# Tuning a nanobody against an OsmC family peroxiredoxin

The target is an OsmC family peroxiredoxin from a Bacteroidota bacterium: MKFKQNIIVTNNGAEYETTSFTGTHTITGDEPEELGGTDKGPTAHQYLLSALGMCISITLRMYANRKKWDLQKVTVNLNMEKNPEDNGESTIIYKKIDLEGNLDDDQLKRLMIISEKCPVHKTLLGTIHIRELNN

The starting nanobody, numbered sequentially rather than by an antibody scheme, is: QVQLQESGGGLVQPGGSLRLSCIASGRLSDNDVLGWFRQVPGKERTFVSGIKVIDDRTYYVNSVKGRFTISRDRAKNTVYLQMNSLKPEDTAVYYCAAMELGWLNYYWGQGTQVTVSS

Computed backbone of the complex, before any changes:
Amino acid sequence: MKFKQNIIVTNNGAEYETTSFTGTHTITGDEPEELGGTDKGPTAHQYLLSALGMCISITLRMYANRKKWDLQKVTVNLNMEKNPEDNGESTIIYKKIDLEGNLDDDQLKRLMIISEKCPVHKTLLGTIHIRELNN
Amino acid sequence: QVQLQESGGGLVQPGGSLRLSCIASGRLSDNDVLGWFRQVPGKERTFVSGIKVIDDRTYYVNSVKGRFTISRDRAKNTVYLQMNSLKPEDTAVYYCAAMELGWLNYYWGQGTQVTVSS
């Protein structure tokens, strides 16, 4: 197992406030009021996009630190939609990465390549099996 | 896809009433919400009222509670917004919306102007 403790997500009957416990941290999810929620936290899809953006940002920070490159700020803008070209059978995630720092064109080009190698990016583009958790 | 067409906007005096209608065409899921948003020029669209497709439960932004009533005719696939006790601050373009719970796909009508003035 990748994590020492399972991620535990609990909804206690509310529409739609939900709590996720990661072993040491707690986060809250919900739905917006126009969908009948209480807007106490991001939606599940917003958390999905945030996980991708976080993974990209961390991967770039680690790479630039190892290379001793002057990467001062990483901003990742993300959104998503159902693919209009296949009648919504697939999903499109859009990302735009902005990099600030004393970086030349070769360094910027390299950082863009590295951004696509983050583990969450690779996981989302691969085959995912969702199986029952036993034991 | 869902297509939405609003009607019923107009000019009304403070304290007056209007009834907005929205005809929905296309496929709706039980998890969908039909509703109304409004937009004042230069500002973002804001939620006004919604009704769940599955059980007709209704929701309202606090500023319209007690004054506005959302309802629907399932047979005609039409949602209504009865607006009573209208105030100048209710002046906006009103948009009908269809919203998918959990997926955040929003489908919009073209909008209908409501103007409340003396």

Every structure and binding change here is a computer prediction, not a measurement.

## The CDR3 loop and neighboring CDR2

Does G102S damage predicted binding? It does; binding suffers. In the starting nanobody, the backbone of G102 in CDR3 hydrogen-bonds to target H45. The serine variant yields no reliable bound structure, so contacts cannot explain the drop. The starting design remains the incumbent.

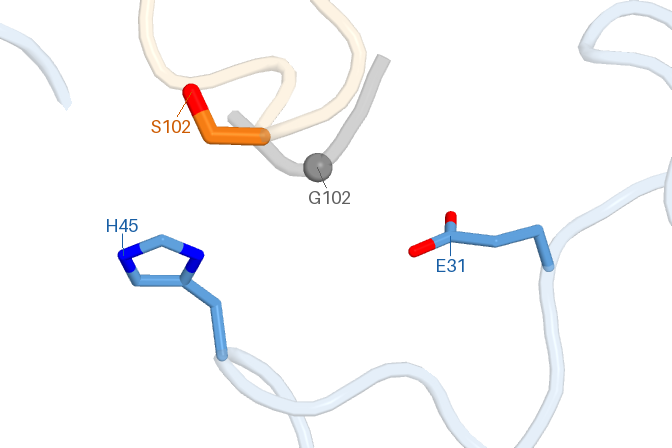
G102S near target E31 and H45, with the old side chain gray, the new one orange and target residues blue. Throughout, dashed lines are the polar contacts of just the one model drawn; the description keeps to bonds found in a majority of the models.

Does R57S/L104P send predicted binding up, down or nowhere? Up. In CDR2, S57 gives up arginine's salt bridge to target E15. In CDR3, P104 trades leucine's packing against target P32 and T43 for a graze of M80. Meanwhile, binder Y59 gains packing on target E34 and L35 and a hydrogen bond to E34's backbone. That closer fit may outweigh the losses, though neither replacement can take sole credit. Both enter the new incumbent.

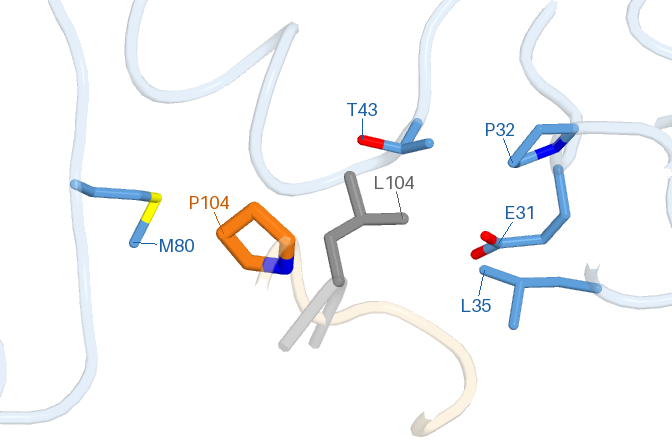
L104P with target E31, P32, L35, T43 and M80.

Does M99I improve modelled binding, or is it a liability? It's a liability. Both side chains at this CDR3 position rest against target E34 and L35, so the contacts offer no explanation. Perhaps branched isoleucine fits less comfortably than flexible methionine. M99 stays.

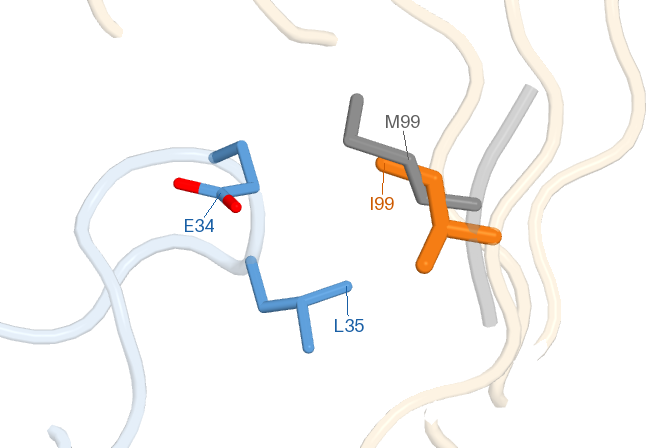
M99I beside target E34 and L35.

Would E100W tighten or loosen the predicted grip? Loosen it. Binder E100 forms a salt bridge with target K82, whereas tryptophan only leans against it. Binder P104 and N105 gain contacts with target M80 and K82 respectively, but these apparently cannot make up for the lost charge pair. E100 is kept.

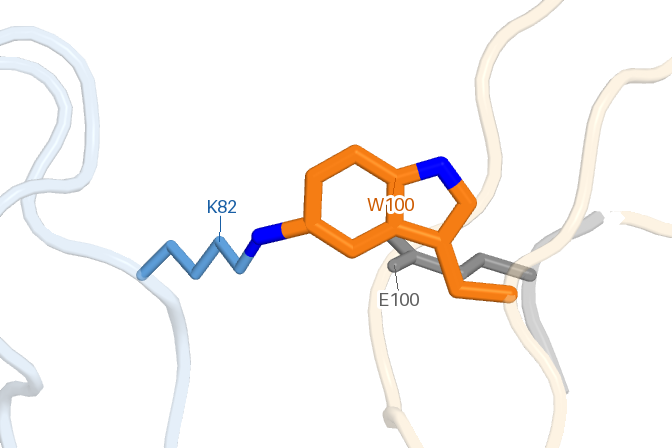
E100W beside target K82.

Would N105W be expected to bind less well than the incumbent? Yes, less well. Binder N105 only brushes E81 and K82 on a target strand, while tryptophan packs against them. That added contact doesn't explain the loss, though the large ring may be awkward to accommodate. The replacement is dropped.

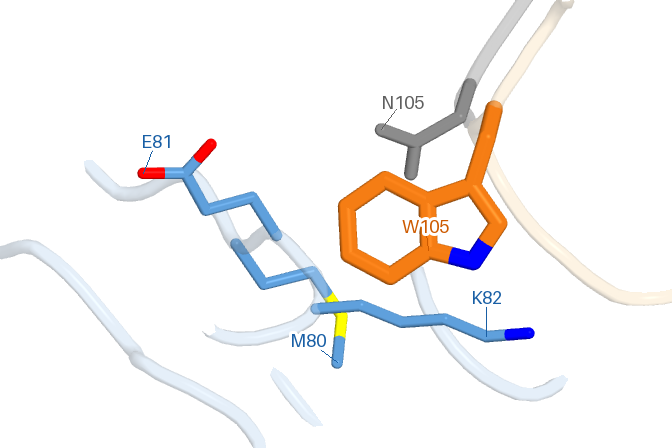
N105W with target M80, E81 and K82.

If we swap in N105T, does the modelled hold change? Not really. Threonine loses the faint contact with target E81 and K82, while binder W103 picks up packing on target M80. The asparagine's light touch seems to matter little, and the incumbent stands.

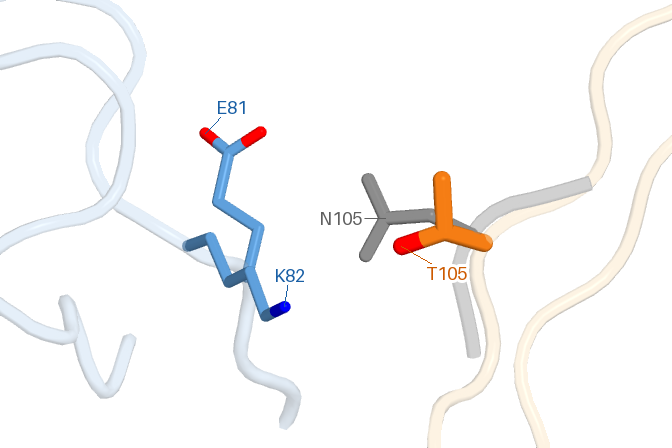
N105T near target E81 and K82.

## Around the target's E34 loop and H45

Does Y59I/E100L harm predicted binding? It does. Binder Y59 hydrogen-bonds to the target backbone at E34 and G36 and lies along E34, L35 and G36; isoleucine keeps only the G36 packing. Binder L100 loses the salt bridge to target K82 and merely skims L35. Binder L101 also leaves target Y16, although P104 gains packing on target M80. Either replacement could be responsible, and neither is kept.

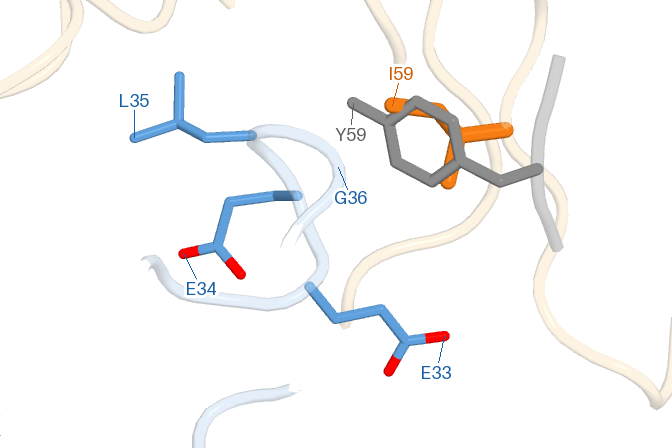
Y59I with target E33, E34, L35 and G36.

Up, down or flat: where does M99H take computed binding? Far down. Histidine still meets target L35 but loses methionine's contact with E34. A rigid, polar ring is probably a poor substitute for a pliable hydrophobic chain here, so methionine remains.

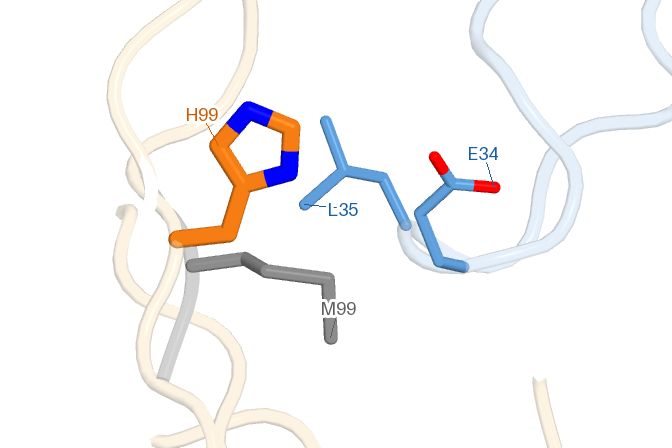
M99H beside target E34 and L35.

Is Y106R a help or a liability in the prediction? It helps. The CDR3 tyrosine packs against target E34 and hydrogen-bonds to it; arginine forms a salt bridge instead. A positive charge plausibly suits this acidic target loop, which also carries E31 and E33. Binder P104 gains packing on target M80 as well. R106 joins the incumbent.

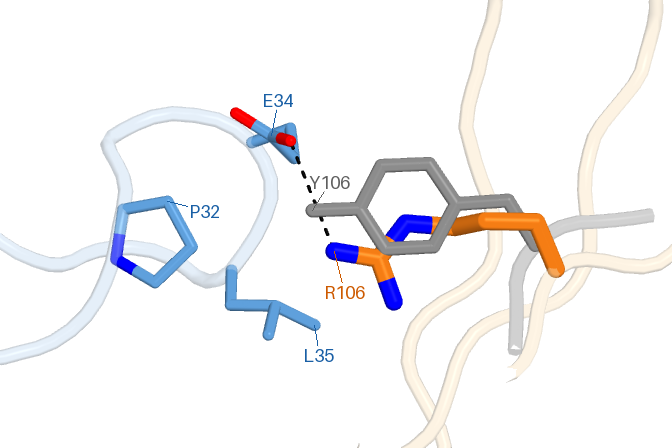
Y106R with target P32, E34 and L35.

Would L28I/G102S tighten or loosen the modelled grip? Neither, likely. Position 28 in CDR1 makes no lasting target contact with either residue. Binder G102 uses its backbone to hydrogen-bond with target E31 and H45. Serine's backbone bonds to target E31 and T43, while its side chain packs on H45 and hydrogen-bonds to that residue's backbone and side chain. Binder L101, however, loses target Y16, which may offset the gain. The pair is not carried forward.

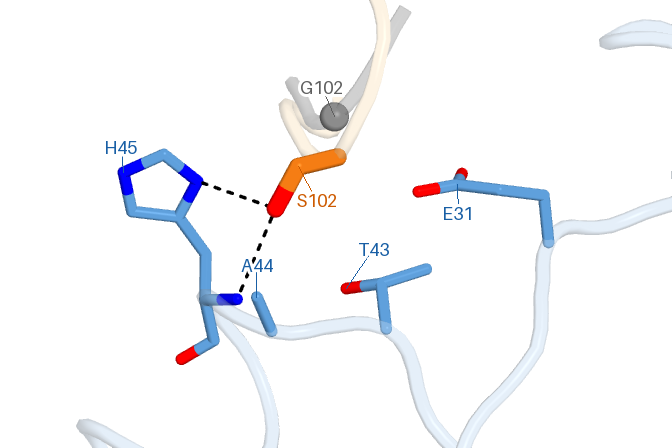
G102S with target E31, T43, A44 and H45.

Is S57R/M99R predicted to bind less well than the incumbent? Yes, less well. Binder R57 restores the salt bridge to target E15, and R99 adds one to target E34 while still packing on E34 and L35. Binder L101 and N105 gain packing too. The contacts don't account for the decline, though burying a charge at position 99 might cost more than the bridge returns. Both replacements are discarded.

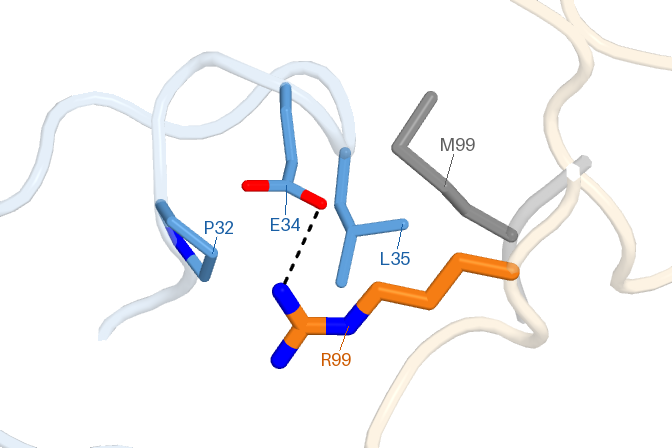
M99R with target P32, E34 and L35.

If we put in M99N, does the predicted hold differ? Yes, it weakens. Like histidine, asparagine keeps target L35 but loses E34, and binder L101's added packing on target L35 does not rescue it. Asparagine is probably too short and polar for this spot. The incumbent is unchanged.

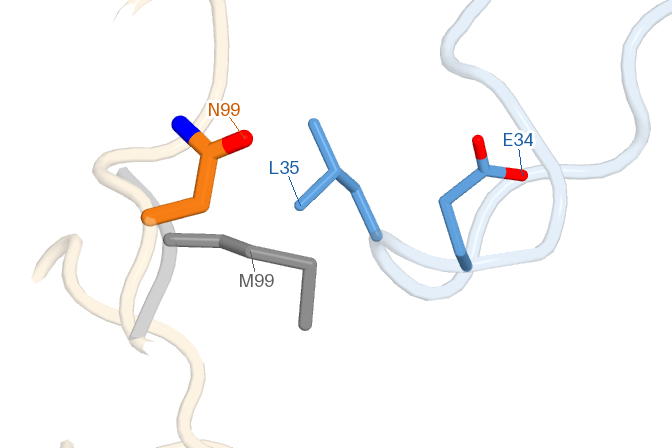
M99N beside target E34 and L35.

Does D32Y/I54V/G102S damage computed binding? It doesn't; binding improves. Y32 in CDR1 just reaches target K82, which the aspartate did not, and position 54 in CDR2 has no stable contact before or after. Binder S102 again builds its hydrogen-bond network with target E31, T43 and H45, this time without binder L101 losing target Y16. This round alone cannot divide the credit, and all three replacements enter the incumbent.

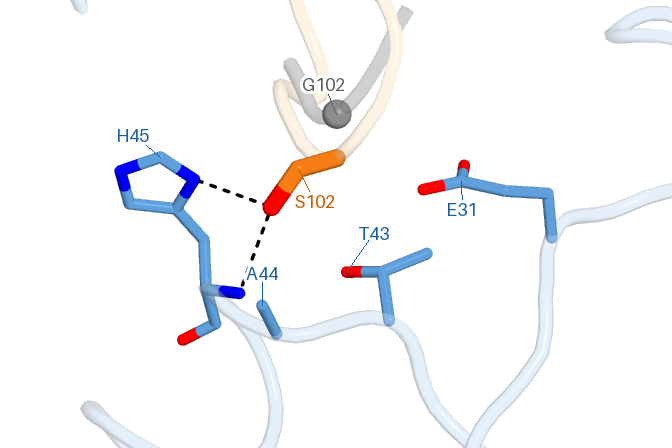
G102S among target E31, T43, A44 and H45.

Does R106S move predicted binding up or down, or leave it flat? Down. Short, neutral serine loses the salt bridge to target E34 and finds no steady partner. A new hydrogen bond from binder N105 to the backbone of target K82 doesn't compensate. This supports the value of the charge pair, and R106 stays.

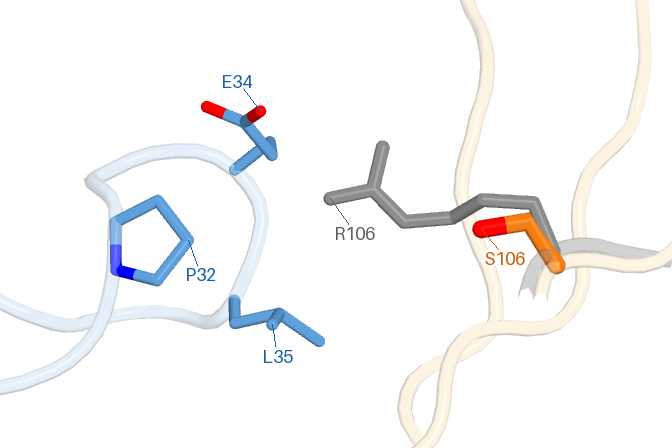
R106S with target P32, E34 and L35.

## Across the site, from target Y16 to K82

Does E100R/L101Y benefit modelled binding, or is it a liability? It's a liability. Binder Y101 retains leucine's packing on target Y16, E31 and L35 and adds a hydrogen bond to Y16. Binder R100, however, loses the salt bridge and only grazes target L35 and K82. Putting a positive charge near lysine is a likely culprit, but the effects aren't separated. Neither replacement is adopted.

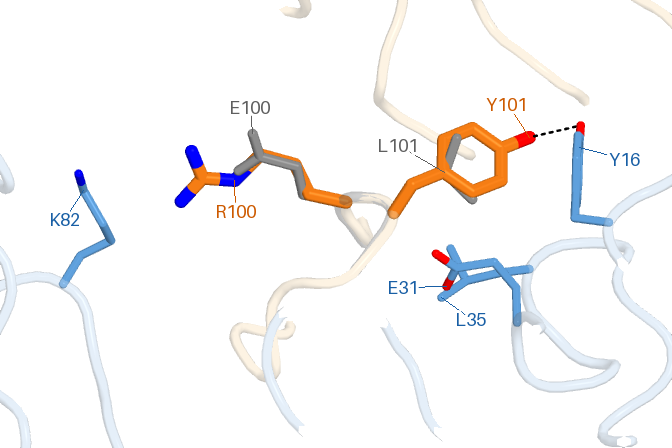
L101Y and E100R with target Y16, E31, L35 and K82.

Would Y59F/N105H/Y107R tighten or loosen the expected grip? Loosen it. Binder F59 still lies along target E34, L35 and G36 but lacks the hydroxyl that bonded to their stretch of backbone. Binder H105 packs more fully on target K82, while R107 loses tyrosine's slight contact there. The missing hydroxyl is a plausible cause, though it isn't isolated. The incumbent holds.

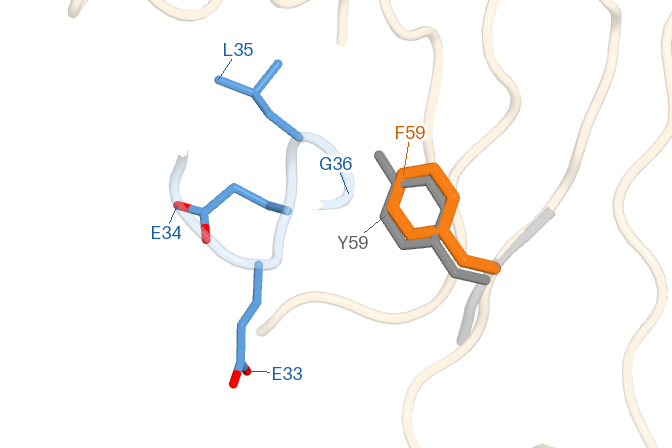
Y59F with target E33, E34, L35 and G36.

Would the reversal S102G be predicted to bind less well than the incumbent? Yes, less well. Glycine makes backbone hydrogen bonds to target E31 and H45 but gives up T43 and serine's side-chain contacts with H45. Binder W103 also loses target M80. With Y32 and V54 unchanged, this round isolates a benefit from serine in this background, and S102 is retained.

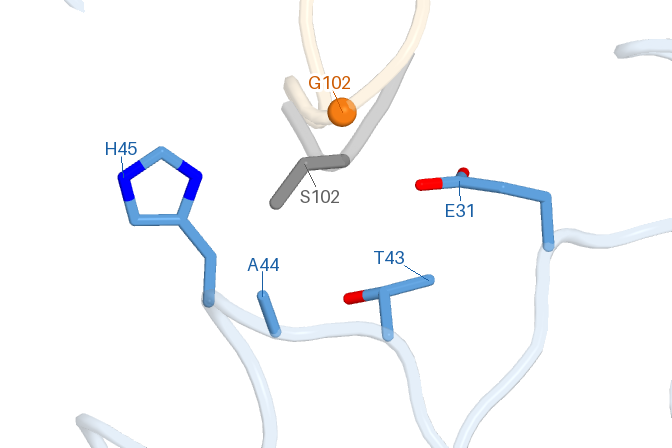
S102G with target E31, T43, A44 and H45.

If we swap in M99W/E100Y/P104L, does the modelled binder hold on any differently? Yes, far more weakly. In the incumbent, M99 rests on target E34 and L35, E100 pairs with target K82, and P104 meets target M80. The variant has no trustworthy bound structure, so crowding and a lost charge pair are only guesses at the cause. It is set aside.

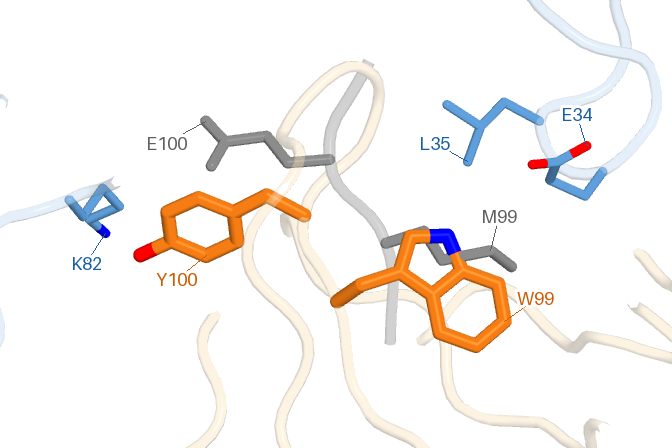
M99W and E100Y with target E34, L35 and K82.

## The whole interface

The best design carries D32Y/I54V/R57S/G102S/L104P/Y106R. It is predicted to bind far better than the start, with moderate confidence in its modelled interface.

Its sequence is: QVQLQESGGGLVQPGGSLRLSCIASGRLSDNYVLGWFRQVPGKERTFVSGIKVVDDSTYYVNSVKGRFTISRDRAKNTVYLQMNSLKPEDTAVYYCAAMELSWPNRYWGQGTQVTVSS

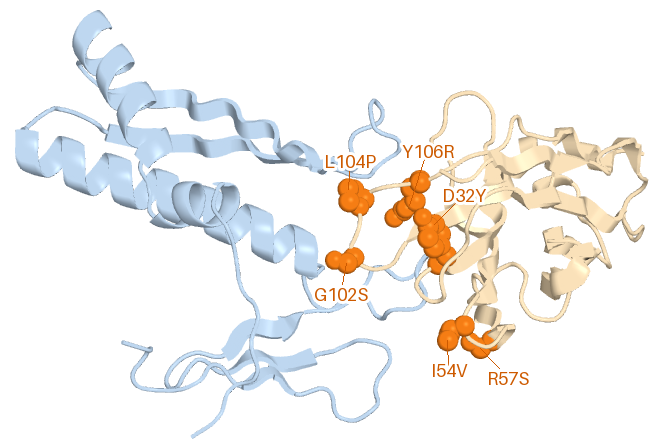
The final complex, with the target pale blue, the binder pale orange and side chains that differ from the start as orange spheres.

The predictions favor a binder that surrounds target E34 and L35. On the nanobody, that means flexible, hydrophobic methionine at 99, positively charged arginine at 106, and probably tyrosine at 59, whose hydroxyl reaches the target backbone. Binder V33, F37 and F47 complete this packing, though they were never varied.

Elsewhere, the predictions favor acidic E100 opposite target K82 and a small hydrogen-bonding S102 beside target H45. The serine depends on context: it hurts the starting design, gives no net gain alongside L28I, and helps the final one. Binder L101 and P104 supply nonpolar packing, although neither position was changed alone. Binder K52 engages target E15 and Y16, and W103 spans target H45, M80, K82 and T91; both are untested.

The models argue against giving up the negative charge at binder position 100, placing tryptophan at 105, or exchanging M99 for a branched, polar or bulky side chain. Extra contacts alone are a poor guide, since several variants gain them and are still predicted to bind less well.